The target is FliT, a flagellar protein from Pantoea, and the sequence used here may be just one domain of it. The binder is a nanobody, which meets a largely helical site where leucines lie among polar and charged side chains.

Target sequence: MANSRLTSEYEQIFLLNLSLLEMARQGSWQDFSRLAENYVVQLNQLMQHQPTLEACEREELKQILQTLLDNENEMMQALSQRLTTLKQEMVALGRGKQCTQAYASLLPTRMH

Starting nanobody: QVQLVESGGGLVQAGASLRLSCAASGSIDSSGYDFMGWYRQAPGKQRELVAAILLINGTTNYADSVKGRFTISRDRAKNMVYLQMNSLKPEDTAVYYCNFGRDILSGSSNSWGQGTQVTVSS

The two are predicted to dock like this:
């Protein structure tokens, strides 16, 4: 039986990616920010340690990475909408200049 | 380190249900991003994911072929993971393996059970 580290390592990253996507959909931005930092670190480490792959494995990996990227794009769209909403709320309060710095910490450091 | 024992397999007719159990022995770091899951391998096919669960928050991932029919769950206190398999089809026939995957940042490693046979007759 083949025991592939690749298969299990990508399953962890998929689970983190799916958890982040659900947090973005629900607006759980504080939880999102904490997990996103770990996700980026783990994804980078996974990509740095990839073994030489056969052609069919490279195609499978490309599809995996595309799925991760699609979910990340949805997360970024949700975050962009959140930032727009916060700016509108600050304008409505008439005192919004100081609040711009506060929500900048919700942005993920890097999504690959 | 982590050892896994599966149970619950058997021979059933199409449309029936089975529940697989996986007992994990050893220390699981609840503050990390470890996961557990079920994989299966049919004769002449590659091993494929069935379902996985992230242990810190319960996020799940399912193969498309089992969505809506199979449910992965866990009992954190007993270090048990379960796979509830409903509406079984002959194409679900395989050896089912429990898997534990350690957090990549903790030195990435995998543990596998010995497998339990599930056979679904038409």

Numbering runs sequentially along each chain rather than following an antibody scheme, and every substitution is in the nanobody. All structures and binding effects described here, however plausible, are computed and not measured. Each mutant is made from and compared with the best design so far, the incumbent, which stays in place unless outperformed.

What happens when CDR2 receives A52T and N61Q? The mutant comes out far behind in the prediction. In the starting design, A52 rests against target E11, while N61 hydrogen-bonds to that glutamate and touches target L18. Both replacements are larger and could crowd this patch, but the mutant has no reliable pose, and neither substitution can be singled out.

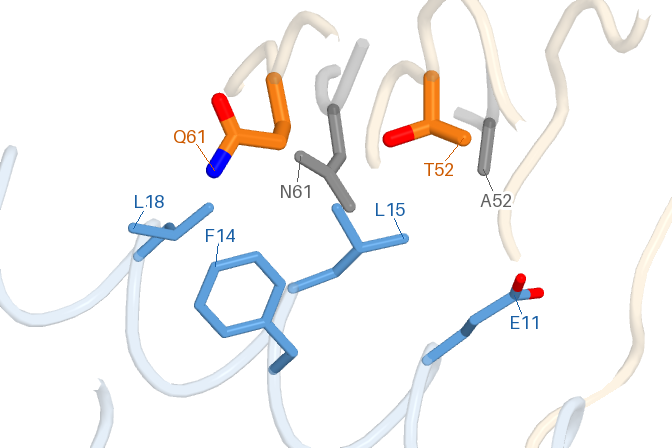
A52T and N61Q near target E11, F14, L15 and L18, with old side chains gray, new ones orange and target residues blue. Here and below, any dashes link polar atoms that lie close in one sampled model; the text counts only contacts that most of the models share.

How does I104T in CDR3 fare? It underperforms badly in silico. The isoleucine lies against target E9, Q12 and Q45, and its backbone hydrogen-bonds to Q12. With threonine, the binder cannot be placed with confidence. A shorter, more polar side chain probably covers too little of this surface.

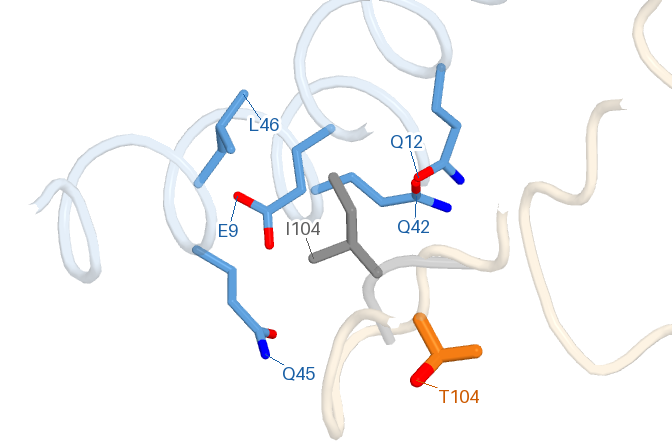
I104T overlaid on the earlier pose, near target E9, Q12, Q42, Q45 and L46.

What about L54V in CDR2 together with L105I in CDR3? The pair falls far behind in the prediction. L54 contacts target L15, and L105 contacts target V41 and Q42. The replacements remain hydrophobic but branch closer to the backbone, which may spoil the fit at either spot. No dependable pose emerges to show which.

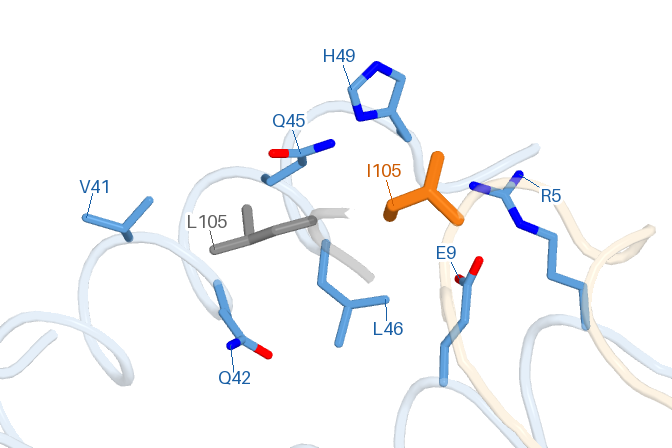
L105I overlaid on the earlier pose, near target V41, Q42 and Q45.

What does F35L do in CDR1? In silico, this mutant underperforms by a wide margin and its placement becomes uncertain. The phenylalanine spans target S8, E11, Q12 and L15. Leucine is also hydrophobic, so the loss suggests that the breadth and flatness of the ring matter.

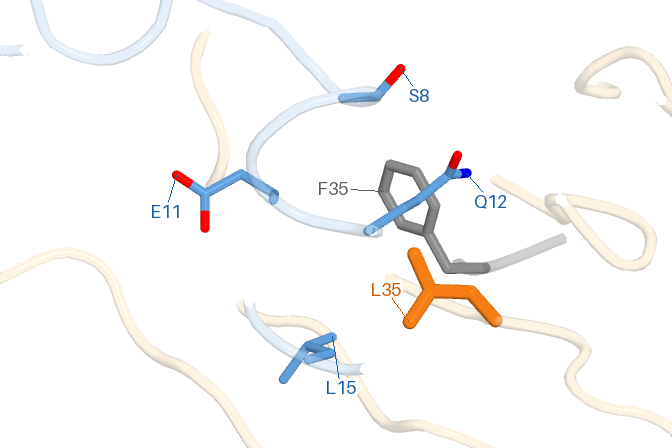
F35L beside target S8, E11, Q12 and L15.

How do Y33D in CDR1 and D103T in CDR3 perform together? The prediction puts them far behind, without a trustworthy pose. Y33 lies on target L16, L35 and N38, with a backbone hydrogen bond to Q12, while D103 hydrogen-bonds to target Q12 and Q42. Putting a charge beside leucines could be costly, as could removing a carboxylate that accepts hydrogen bonds from amides.

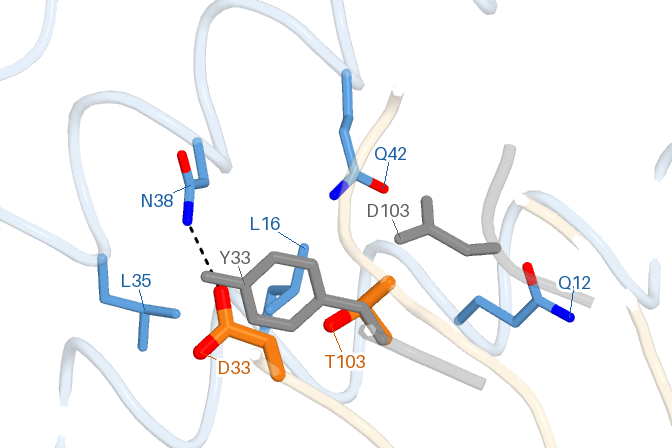
Y33D and D103T with target Q12, L16, L35, N38 and Q42.

What if F35L is paired with L105Y? This mutant also underperforms heavily in silico and has no convincing pose. The binder gives up its ring against target Q12 and L15 and adds one where leucine meets target V41 and Q42. Since F35L alone is already so damaging, the result says little about tyrosine except that it offers no rescue.

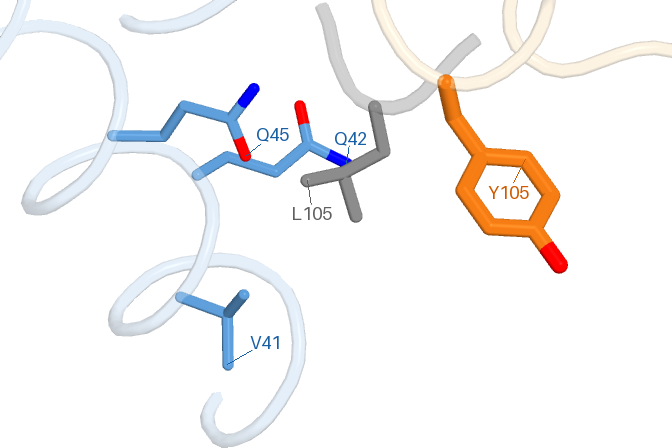
L105Y overlaid on the earlier pose, near target V41, Q42 and Q45.

How does I104R in CDR3 compare? It comes out ahead in the prediction and becomes the incumbent. The backbone hydrogen bond to target Q12 survives, while the side chain trades target E9, Q12 and Q45 for Q42 and L46. Binder framework residues Y39 and R47 stop resting on target T7 and M1, respectively. Arginine forms no modelled salt bridge, so its advantage may lie in length: it offers a long hydrocarbon stretch, which threonine lacks, and a tip that tolerates water.

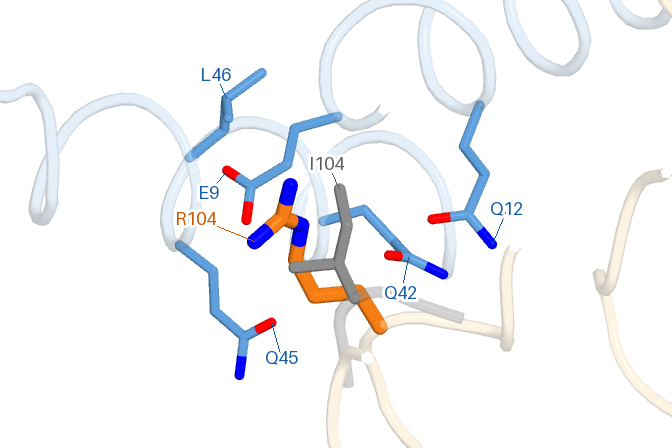
I104R among target E9, Q12, Q42, Q45 and L46.

What follows from Y33L and F35I, both in CDR1? The mutant lands far behind the new incumbent in the prediction, with no credible pose. It loses the ring on target L16, L35 and N38 as well as the ring on target E11, Q12 and L15. The result fits a need for an aromatic residue at binder position 35, but cannot isolate the role of position 33.

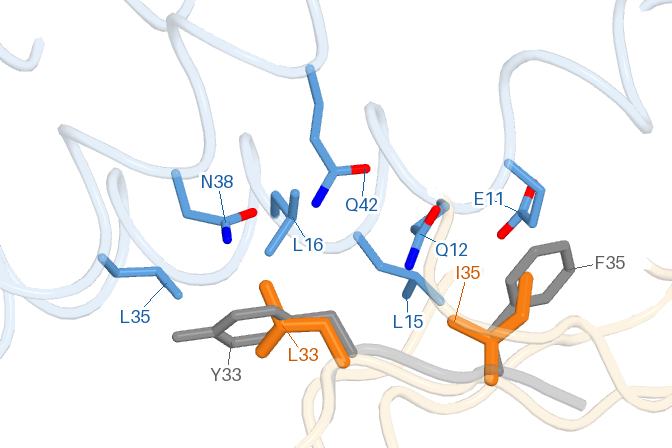
Y33L and F35I near target E11, Q12, L15, L16, L35 and N38.

What is the effect of I28T in CDR1 with G101K in CDR3? The mutant outperforms in silico, and both substitutions join I104R in the incumbent. Neither original residue holds a steady contact, nor does T28. K101, however, lies along target E11, Q12 and L15 and forms a salt bridge with E11. That makes lysine the likelier contributor, though it is never tested alone.

The pose also shifts. Binder F35 leaves target E11 and gains L16 and S19, and binder Y39 now hydrogen-bonds to E11. Binder Y33 loses its contact with target L16 and its backbone bond to Q12.

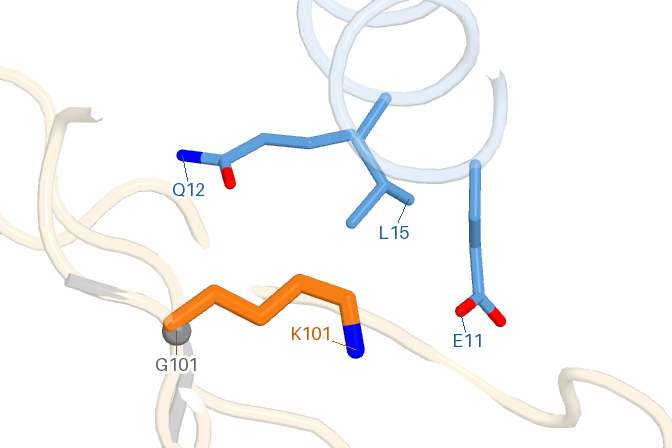
G101K with target E11, Q12 and L15, the old binder overlaid on the new pose.

How do Y33F in CDR1 and D103E in CDR3 fare? They come out far behind in the prediction, leaving the pose unresolved. In the incumbent, Y33 sits on target L35 and N38, and D103 hydrogen-bonds to target N38 and Q42. One substitution merely removes a hydroxyl and the other adds a methylene, so at least one position appears sensitive to fine geometry.

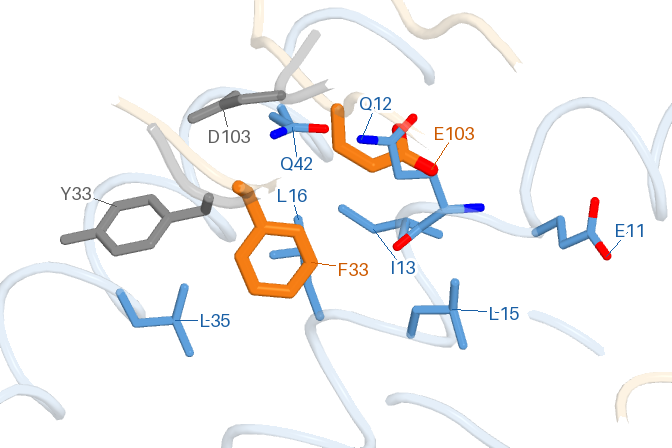
Y33F and D103E overlaid on the earlier pose, near target Q12, L16, L35 and Q42.

What about Y33V in CDR1 alongside T59V in CDR2? The combination underperforms severely in silico and cannot be placed reliably. Valine has much less surface than tyrosine to offer target L35 and N38. It resembles T59 in shape but lacks the hydroxyl, which may suit the partly polar patch of target S19, E22 and M23. Either change could be responsible.

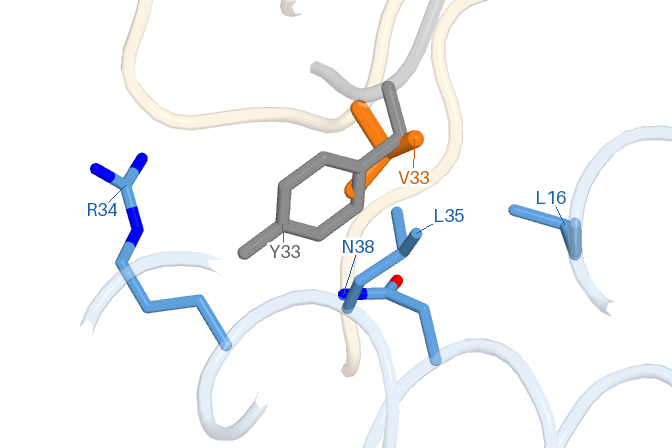
Y33V beside target L16, R34, L35 and N38.

What does L55V do in CDR2? It comes out behind in the prediction, though less dramatically. Neither leucine nor valine touches the target steadily here, yet binder L49 loses its contact with target L15. An indirect effect on loop shape is possible, but the contacts give no clear explanation.

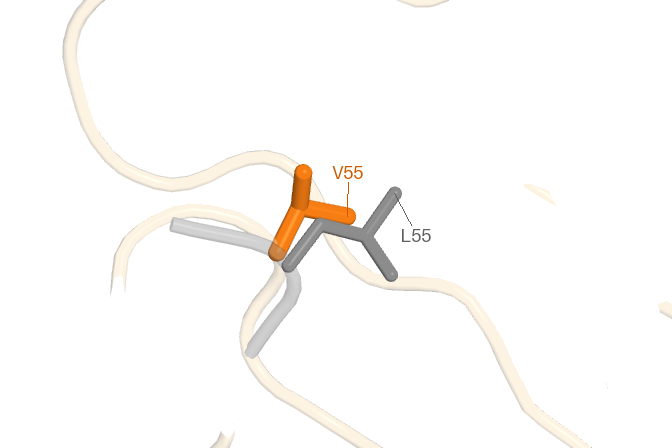
L55V, with no target residue close enough to be drawn.

How does A52E in CDR2 turn out? In silico it underperforms greatly, with no dependable pose. The alanine only grazes target L15. Glutamate would bring bulk and charge next to that hydrophobic side chain, so this position probably needs to stay small, consistent with the earlier mutant containing A52T.

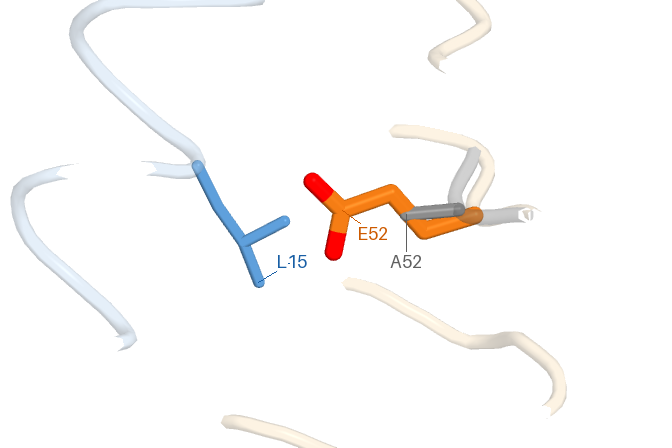
A52E overlaid on the earlier pose, beside target L15.

What happens with T59D in CDR2 and L105Y in CDR3? The prediction places the pair far behind and yields no firm pose. Aspartate would put a negative charge where T59 meets target E22, and tyrosine may be too bulky where L105 meets target V41 and Q42. Neither is tested alone, so both explanations remain tentative.

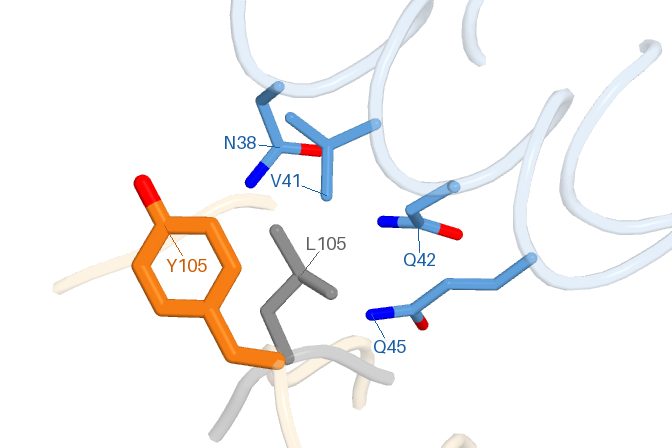
L105Y overlaid on the earlier pose, near target N38, V41, Q42 and Q45.

What comes of N57D in CDR2? It underperforms sharply in silico, and the placement turns uncertain. The asparagine only brushes target M23 and D31. Aspartate has nearly the same shape but is negative, so repulsion from D31 is a reasonable inference.

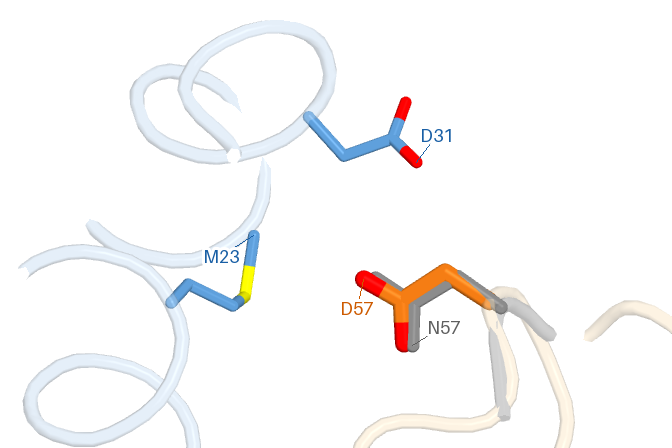
N57D overlaid on the earlier pose, near target M23 and D31.

How does L105F in CDR3 perform? The mutant comes out behind in the prediction. The ring keeps leucine's contacts with target V41 and Q42 and adds N38, and binder Y33 regains its backbone bond to target Q12. However, binder D103 loses its hydrogen bond to target N38, binder R104 leaves target Q12, and binder L49 leaves target L15. The larger side chain seems to gain contact at its neighbors' expense.

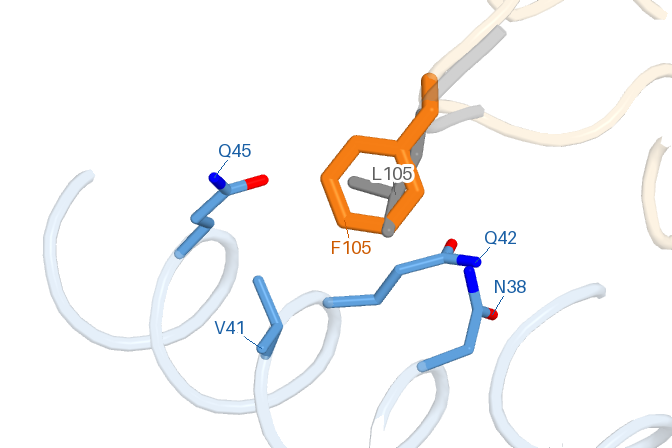
L105F with target N38, V41, Q42 and Q45.

What about R104E and L105V, side by side in CDR3? Together they underperform by a large margin in silico. R104 rests on target Q12 and Q42, whereas E104 scarcely reaches Q42. V105 gives up target V41 and Q42 and only skims Q45. Binder D103 gains a hydrogen bond to target Q12, but binder Q46 loses one to the backbone of target A2. Shorter side chains apparently loosen the loop's fit, and the charge reversal may contribute.

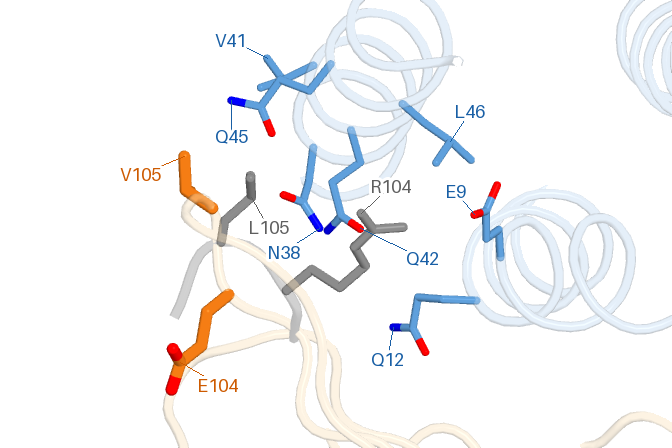
R104E and L105V near target Q12, V41, Q42 and Q45.

How do D103I and L105S in CDR3 compare? They come out far behind in the prediction. I103 touches target Q12, L16 and Q42 but lacks aspartate's hydrogen bonds to N38 and Q42. S105 swaps leucine's packing for a backbone bond to target Q45. New hydrogen bonds appear elsewhere, including binder N57 to target D31 and binder S108 to target Q12, while binder Q46 and L49 lose their contacts. The new bonds apparently do not make up for the original fit.

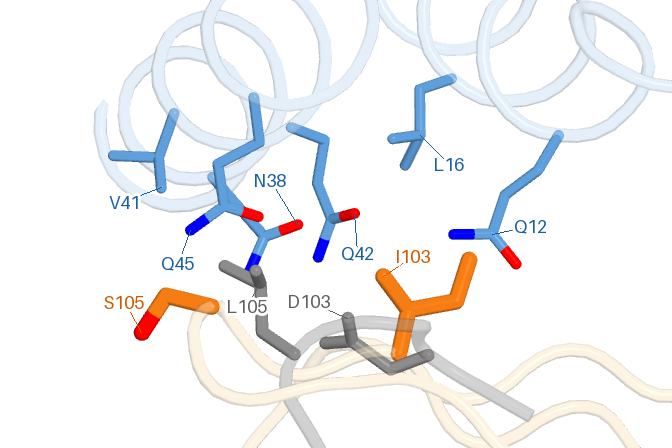
D103I and L105S among target Q12, L16, N38, V41, Q42 and Q45.

What results from Y33R in CDR1 with R102T in CDR3? In silico, the mutant underperforms markedly and lacks a reliable pose. Arginine replaces the ring on target L35 and N38 with a flexible, charged chain. R102 hydrogen-bonds to target Q12 through its backbone, which threonine could also do in principle, although it might reshape the loop. The effects cannot be separated.

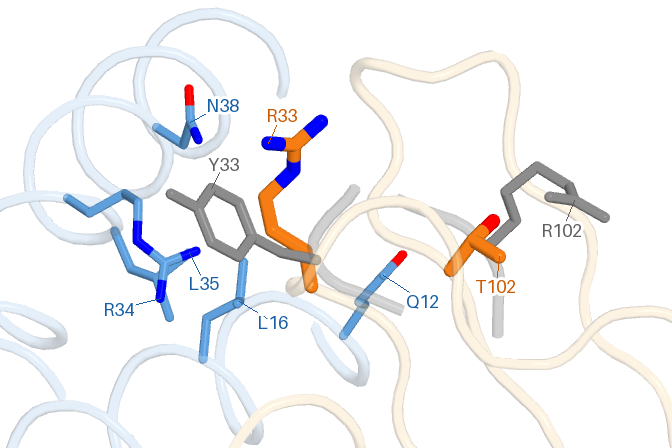
Y33R and R102T near target Q12, L16, R34, L35 and N38.

The best design overall carries I28T, G101K and I104R. It comes out far ahead of the starting nanobody in the prediction, with a moderately confident modelled interface.

Final nanobody: QVQLVESGGGLVQAGASLRLSCAASGSTDSSGYDFMGWYRQAPGKQRELVAAILLINGTTNYADSVKGRFTISRDRAKNMVYLQMNSLKPEDTAVYYCNFKRDRLSGSSNSWGQGTQVTVSS

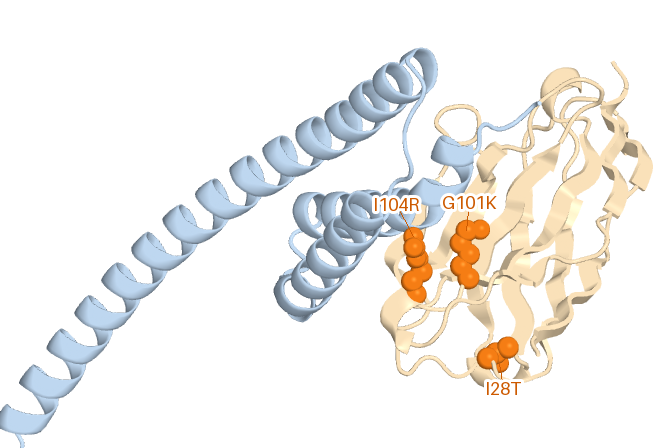
The final complex, with the target pale blue, the binder pale orange and side chains that differ from the start as orange spheres.

Against this target, the predictions favor a CDR3 with a long, positive side chain at binder position 101 to pair with target E11, and arginine at 104 to lie along target Q12 and Q42. They favor keeping aspartate at 103 for hydrogen bonds to target N38 and Q42, and leucine at 105 against target V41 and Q42. In CDR1, F35 supplies a ring over target L15, L16 and S19. Y33 on target L35 and N38 also looks worth keeping, although it, like D103, is only ever changed alongside another residue.

In CDR2, the predictions favor a small residue at 52, a neutral one at 57, leucine at 55 and, more tentatively, threonine at 59. They disfavor negative charge beside target L15 or D31, and possibly E22, as well as shortening binder residue 104, removing the ring at 35 or introducing one at 105.